Edits to a nanobody against the ion channel protein Tsx

Target sequence, Tsx: MSRYAPTALAAATLAVATFSSTAQAEGPQWSFANASVNYLDWSSGTEARTANNAAKSDFYYLELEGGAGYSWGEFYGFFDIENPGHDHFDEDSNGQDNFRTAGKVTSHLYLGDTPFSVYLHVYDFRDYGYNSREQDQILGFGYRHTFDNGLWVKPFIGAARVQSDGYTGMNGAMLGWVAGYDFKAFDQSFSLTNWHEQTFERDDDYLEQNYVGDKAGSIGTNGAVALWWHPHPAITTGVQYRYSDNKLGTPNQYQNAMIYSLKFNFL

Starting nanobody, numbered sequentially along the chain: QVQLQESGGGLVQAGGSLRLSCAASGSLFRILTMGWYRQAPGKQREFVAISTIGFADYAGSVKGRFTISRDNAKNTVYLQMNSLEPEDTAVYYCNVYLGGDHYWGQGTQVTVSA

In silico complex, binder last:
Amino acid sequence: MSRYAPTALAAATLAVATFSSTAQAEGPQWSFANASVNYLDWSSGTEARTANNAAKSDFYYLELEGGAGYSWGEFYGFFDIENPGHDHFDEDSNGQDNFRTAGKVTSHLYLGDTPFSVYLHVYDFRDYGYNSREQDQILGFGYRHTFDNGLWVKPFIGAARVQSDGYTGMNGAMLGWVAGYDFKAFDQSFSLTNWHEQTFERDDDYLEQNYVGDKAGSIGTNGAVALWWHPHPAITTGVQYRYSDNKLGTPNQYQNAMIYSLKFNFL
Amino acid sequence: QVQLQESGGGLVQAGGSLRLSCAASGSLFRILTMGWYRQAPGKQREFVAISTIGFADYAGSVKGRFTISRDNAKNTVYLQMNSLEPEDTAVYYCNVYLGGDHYWGQGTQVTVSA
């Protein structure tokens, strides 16, 4: 029996090790790595809206995150452990606080000297209590731009494929972006970041198999806006406004949370 | 108050290489965006390279020949300059860019002889 977590873990671990090896040969233009402790606190409105159908529960998660950029392309990834220390199925919460893992690896492969790229994206999720799995695979095109005020953006669009319980195949398309803005306030270093993923034309069989209760619509929204404080090269802390609509296994519901994060930067 | 100190400039023949360094001092916080600009005699200061967490970019005239890199723990940025040409002769300035404000070093002279 294949283990659902090892594939995502192995991919993230291998990506980090590969970047480290090639970085010594060529040297990255930017790189980073951190480990973090995070607490996701669903809004009371979200808890109320989901109370009788796939009720949302607050959780802690540990994250390993990193990336590196080169003249020819860039890579980014994270791996999350949600509810660390819980049993696979958490009896005390009746399965709301199961042990879960999630991870993502993205890449832009630059097209010559242009700001355009081939965009690659793999997201992997596993709930070990329900034995639910999903791997999203995006192939498409990206772009990168820096504005005069220092705002940078990396939008992308691509075709989506999914490997999930009860459905494997094409799953519409995704349009998204990552953006950042660094600034100084009170003689301190801050940044404002946003990631956004908009899915559309998701497959009816996928939605039927992977959403609780009612059939979800084909359009989904997923993202976050975050404010980060960088008081020391080794320490970053911040708050994130996490938002989702018709995603995360909950059909036709807006979902929002605050995430409180403490990062330890080691690269 | 952040203070920027460039080093590594000098005289080199065309085709040669130099490595510039810039250390930010007087700050205990992480500096996310650092870069390099240059000013040739009789010209305006021009962009050379920038590095931030998650993004890097270059002026077209130096792409492929110059490489920016950084040491995040030390708030230090580097510029490796290869295949230097006489047109690269300029004073090179380290820059920190924070939300509409530029913070500059005093500059280091790079001279490329034919």

All structures here were computed, and each effect on binding is a prediction from the modelled interface, not a measurement.

The first mutant was Ile53Pro + Gly99Asp. Taken alone, this variant may well bind the target far less tightly than the starting design. The binder's Ile53, in CDR2, had rested against target Phe32, while Gly99, in CDR3, had grazed target Tyr181, Asp182 and Phe183. The mutant could not be placed reliably on Tsx, so its new contacts were unknown. Proline restricts the backbone, and an aspartate at 99 would bring negative charge near target Asp182. Either could have been responsible.

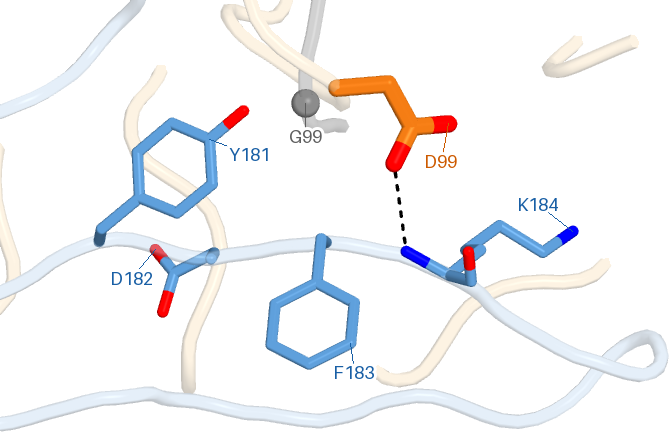
Gly99Asp beside target Tyr181, Asp182, Phe183 and Lys184, with the old side chain gray, the new one orange and target residues blue. Throughout, dashed lines are the polar contacts of just the one model drawn; the discussion ignores those that don't recur across predictions.

Adding Leu28Lys + Ala56Pro to the starting binder was expected to make binding much weaker. Leu28, in CDR1, had only skimmed the target loop of Pro231, His232 and Pro233, and Ala56, in CDR2, had sat against target Gln29. No dependable arrangement of the complex emerged. Lysine had no obvious acidic partner in that loop, and proline at 56 would remove a backbone NH and might distort CDR2, but the two effects could not be separated.

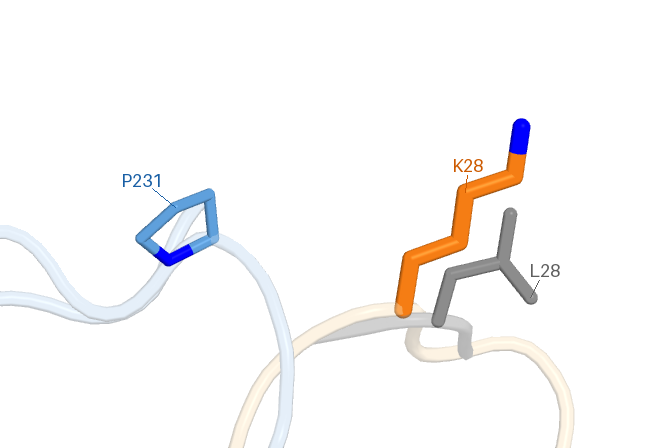
Leu28Lys near target Pro231, with the mutant overlaid on the earlier design's pose.

Applied to the starting design, Ala56Leu was predicted to disfavor binding strongly. The alanine's methyl group had fitted against target Gln29, and with leucine in its place the binding mode became uncertain. Because this was a single edit, the loss belonged to position 56. The likely reason was that the space beside this target strand had little room for a larger side chain.

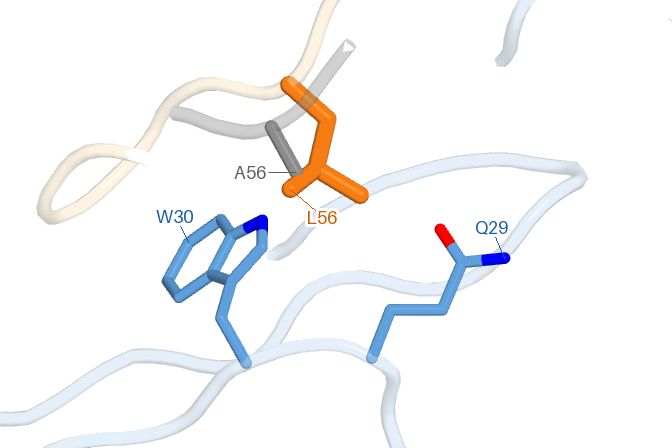
Ala56Leu beside target Gln29 and Trp30.

As a variant of the starting design, Ile53Leu was a stronger predicted binder of the target. Both side chains lay against target Phe32, and the mutant also brought the binder's Thr67 into contact with target Glu26. Leucine is as large and as hydrophobic as isoleucine but branches one carbon farther from the backbone, which may have let it settle more comfortably on the aromatic ring. This mutant became the current lead, and Leu53 was carried forward.

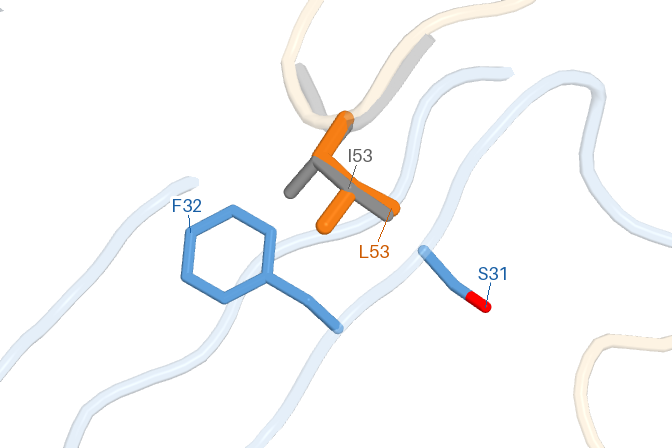
Ile53Leu beside target Ser31 and Phe32.

In the Leu32Ile + Phe55Leu + Ala56Leu mutant, the modelled bond with the target was far weaker than in the current lead. The binder's Leu32, in CDR1, had leaned on target Asp182 and His230. Phe55, in CDR2, had covered a broad target patch of Arg144, His145, Thr146, Trp152 and Lys154, and Ala56 had met target Gln29. The mutant had no well-defined position on Tsx. Losing the flat ring at 55 may have hurt, but Ala56Leu had already been damaging on its own, so little could be concluded about the other two edits.

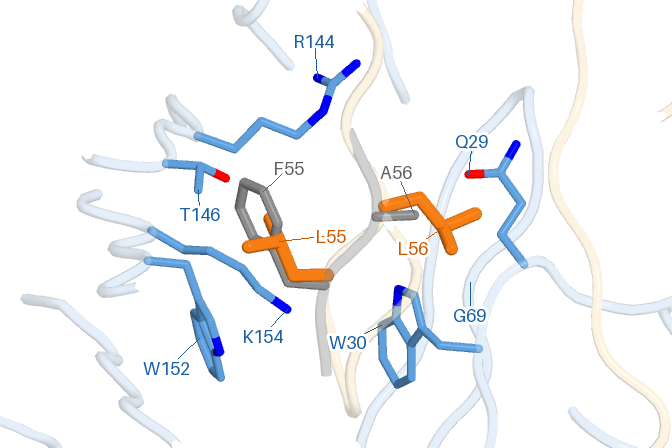
Phe55Leu and Ala56Leu near target Gln29, Trp30, Thr146, Trp152 and Lys154, with the mutant overlaid on the earlier design's pose.

The Thr52Leu + Phe55Leu + Tyr58Glu mutant may well bind much less tightly than the current lead. All three edits fell in CDR2. Thr52 had touched target Trp152 and hydrogen-bonded to target Asp182, Phe55 had spread over the patch around Trp152, and Tyr58 had both lain against and hydrogen-bonded to target Gln29. The modelled complex was too uncertain to read. Leucine cannot replace the hydroxyl of threonine, and the other two edits each removed an aromatic ring, so several causes were plausible.

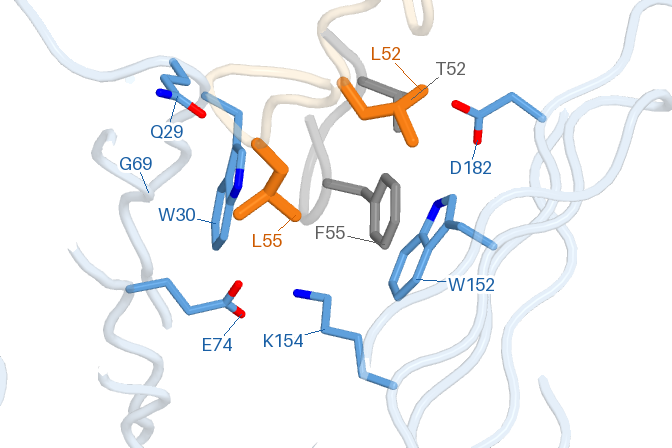
Phe55Leu and Thr52Leu near target Trp152, Lys154 and Asp182, with the mutant overlaid on the earlier design's pose.

Adding Leu28Ile + Ala56Val + Tyr103Arg to the current lead was expected to weaken binding greatly. Ile28 stayed at the fringe of the target's Pro231 loop, as leucine had. Val56 met target Trp30 where alanine had met Gln29, and the binder's Thr67 moved from target Glu26 to Gln29, suggesting a shift in how the nanobody sat. In CDR3, Tyr103 had hydrogen-bonded to target Lys184, whereas arginine put a positive charge close to that lysine. Charge repulsion and crowding at 56 were both reasonable explanations, though neither was isolated.

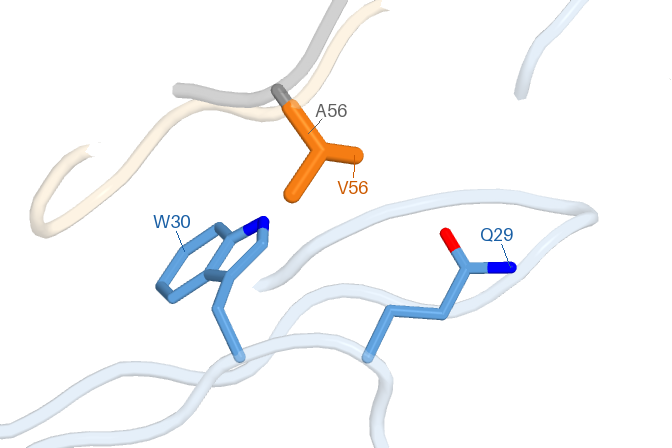
Ala56Val beside target Gln29 and Trp30.

Applied to the current lead, Gly99Ala was predicted to disfavor binding. Glycine had only brushed target Asp182, Phe183 and Lys184. Alanine pressed against target Tyr181 and Phe183 and formed a backbone-to-backbone hydrogen bond with Asp182, and the binder's Tyr97 closed up on target Asn149. Elsewhere, however, the framework residue Arg70 lost its backbone hydrogen bond with target Pro28. The local gains did not explain the result. Possibly a closer fit at CDR3 came at the expense of the framework's hold on the target.

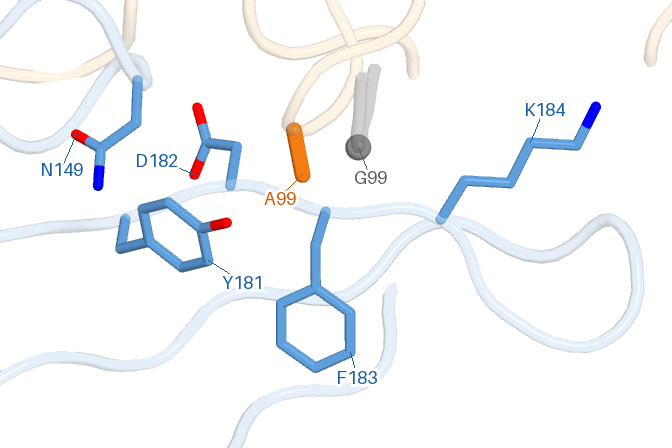
Gly99Ala beside target Asn149, Tyr181, Asp182, Phe183 and Lys184.

As a variant of the current lead, Leu28Ser + Tyr97Phe was predicted to be about an equally effective binder. Ser28 remained as peripheral to the target's Pro231 loop as leucine had been. Phe97, in CDR3, sat more closely on target Asn149 than tyrosine had. The binder's Arg30 and Leu98 gained contact with target His230 and Phe183 respectively, and its Lys63 hydrogen-bonded to the backbone of target Asp113, while Thr67 left target Glu26. Neither the bulk at 28 nor the hydroxyl at 97 appeared essential. These edits were not kept.

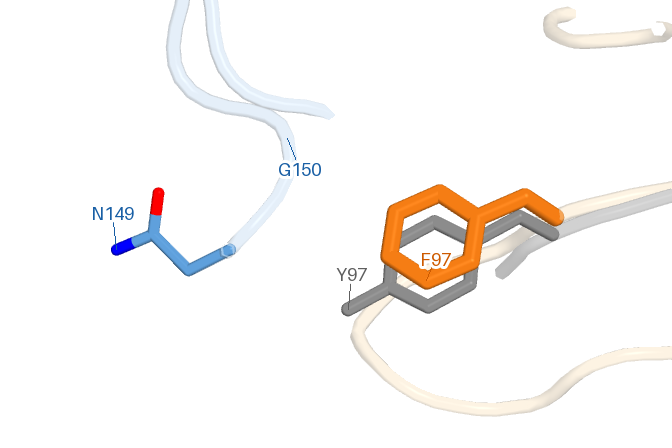
Tyr97Phe beside target Asn149 and Gly150.

In the Arg30His + Asp57Asn + Tyr97Ser mutant, computed binding was much weaker than in the current lead. Arg30, in CDR1, had stretched along target Pro233 and Asn265, hydrogen-bonding to Asn265 and to the backbone of target Leu267. The binder's Asp57 and Tyr97 had made only glancing contact with target Thr146 and Asn149 respectively. The mutant found no convincing placement. Histidine lacks arginine's reach and its spread of hydrogen-bond donors, which made position 30 the natural suspect, although it was never edited alone.

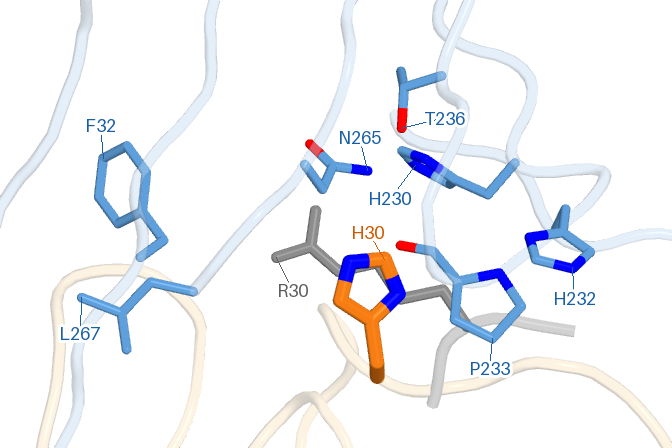
Arg30His among target His230, Pro233, Asn265 and Leu267.

The Phe29Gly + Gly54His + Leu98Ile mutant may well bind the target more tightly than the current lead. His54, in CDR2, kept the backbone hydrogen bond that glycine had made to target Lys154 and added a ring against target Phe32 and Trp152. The other edits gave up contact. In CDR1, Phe29 had rested on target Pro231, but glycine only grazed His232 and Pro233. In CDR3, Leu98 had lain against target Lys184, but isoleucine had no lasting partner. The binder also lost the hydrogen bond from Thr52 to target Asp182, the packing of Tyr58 on target Gln29, and the contact of Thr67 with target Glu26. Filling the space beside two aromatic residues was the most plausible source of the gain, but no variant tested His54 separately. All three edits were carried forward in the new current lead.

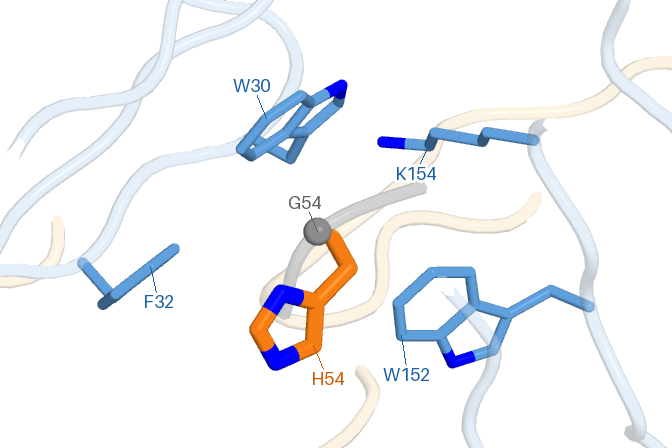
Gly54His beside target Trp30, Phe32, Trp152 and Lys154.

Adding Thr52Phe + Tyr97Lys to the current lead was expected to make binding far weaker. By now the binder's Thr52 only skimmed target Trp30, and Tyr97 lay loosely by target Asp182, Phe183 and Lys184. The mutant's position on Tsx was unresolved. Light contact need not mean spare room, and phenylalanine may have been too large at 52, as leucine may have been earlier. Lysine at 97 could also have been repelled by target Lys184.

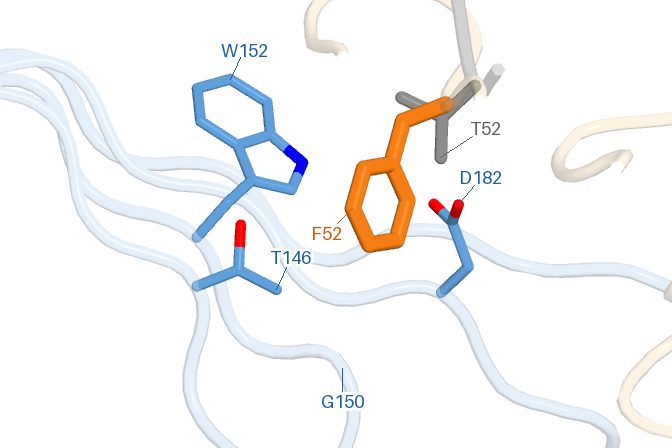
Thr52Phe near target Thr146, Gly150, Trp152 and Asp182.

Applied to the current lead, Leu28Ser + Ile98Ala was predicted to favor binding. Position 28 stayed at the margin of the target's Pro231 loop, and neither isoleucine nor alanine at 98 held a steady contact, so the contacts did not explain the gain. Trimming two hydrophobic side chains that did little at the interface may have helped the binder's loops settle. Both edits were kept, and this mutant became the current lead.

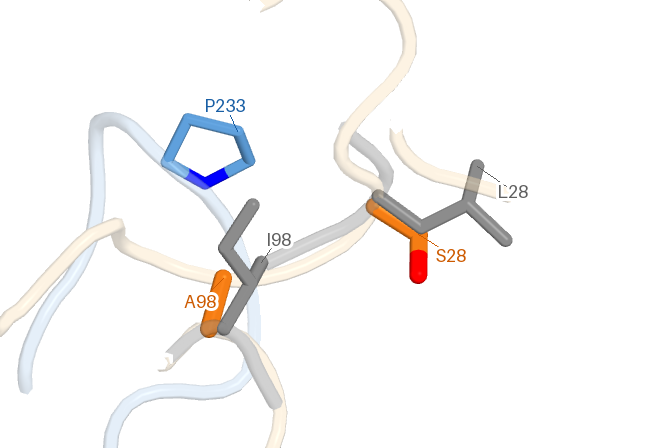
Leu28Ser and Ile98Ala, shown with target Pro233.

As a variant of the current lead, Thr52Ser + Asp57Asn + Tyr58Arg was predicted to bind about equally well. Ser52 brushed target Trp30 as threonine had. Asn57 gave up the hydrogen bond from Asp57 to target Thr146, and Arg58 lost the one from Tyr58 to target Gln29 without finding another partner. Meanwhile the framework residue Lys63 came against target Asp113 and hydrogen-bonded to its backbone, which may have offset those losses. The current lead was unchanged.

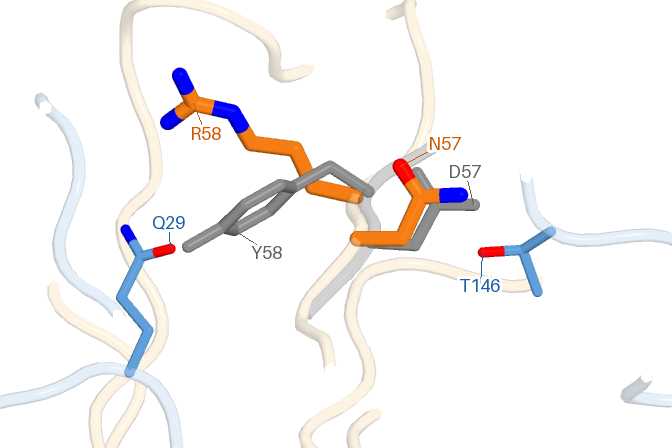
Asp57Asn and Tyr58Arg beside target Gln29 and Thr146.

The best design overall carried Leu28Ser + Phe29Gly + Ile53Leu + Gly54His + Leu98Ala relative to the start. It had a confidently modelled interface and was predicted to bind far better than the starting nanobody.

Final sequence: QVQLQESGGGLVQAGGSLRLSCAASGSSGRILTMGWYRQAPGKQREFVAISTLHFADYAGSVKGRFTISRDNAKNTVYLQMNSLEPEDTAVYYCNVYAGGDHYWGQGTQVTVSA

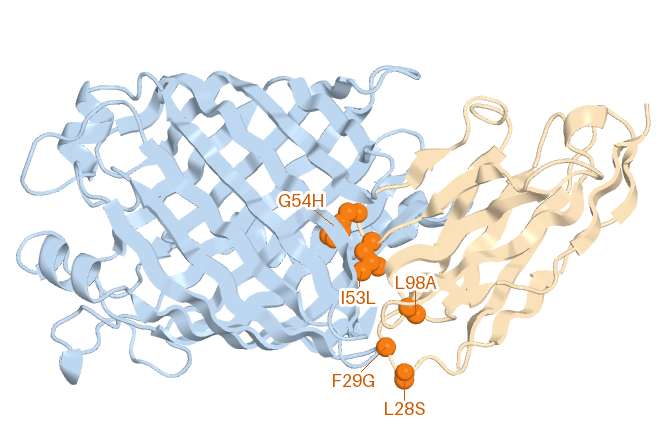
The whole final complex, with the target pale blue, the binder pale orange and the side chains that differ from the start as orange spheres.

The predictions favored a binder whose CDR2 covers the target's aromatic residues, with leucine at 53 on target Phe32, histidine at 54 against Phe32 and Trp152, and phenylalanine at 55 on Thr146 and Trp152. Of these, only Leu53 was supported by a single edit. The favored CDR1 kept a long hydrogen-bond donor, Arg30, reaching target Asn265 and Leu267, and kept Leu32 on target Asp182 and His230. The binder's Ser51, Arg70 and Asn72 hydrogen-bonded to the backbone of target Gln29, Pro28 and Ser31 respectively, and its Asp101 formed a salt bridge with target Lys184, though none of these was edited. The hydrogen bonds from binder Asp57 and Tyr58 appeared replaceable.

Elsewhere on the binder, the predictions favored small side chains: alanine at 56, glycine at 99, and threonine or serine at 52. Positions 28, 29 and 98 did not need large hydrophobic groups. The clearest things to avoid were extra bulk at 56 and even a methyl group at 99. On the weaker evidence of combined edits, the predictions also argued against proline in CDR2, large residues at 52, shortening Arg30, losing the ring at 55, and placing like charges near target Lys184 or Asp182.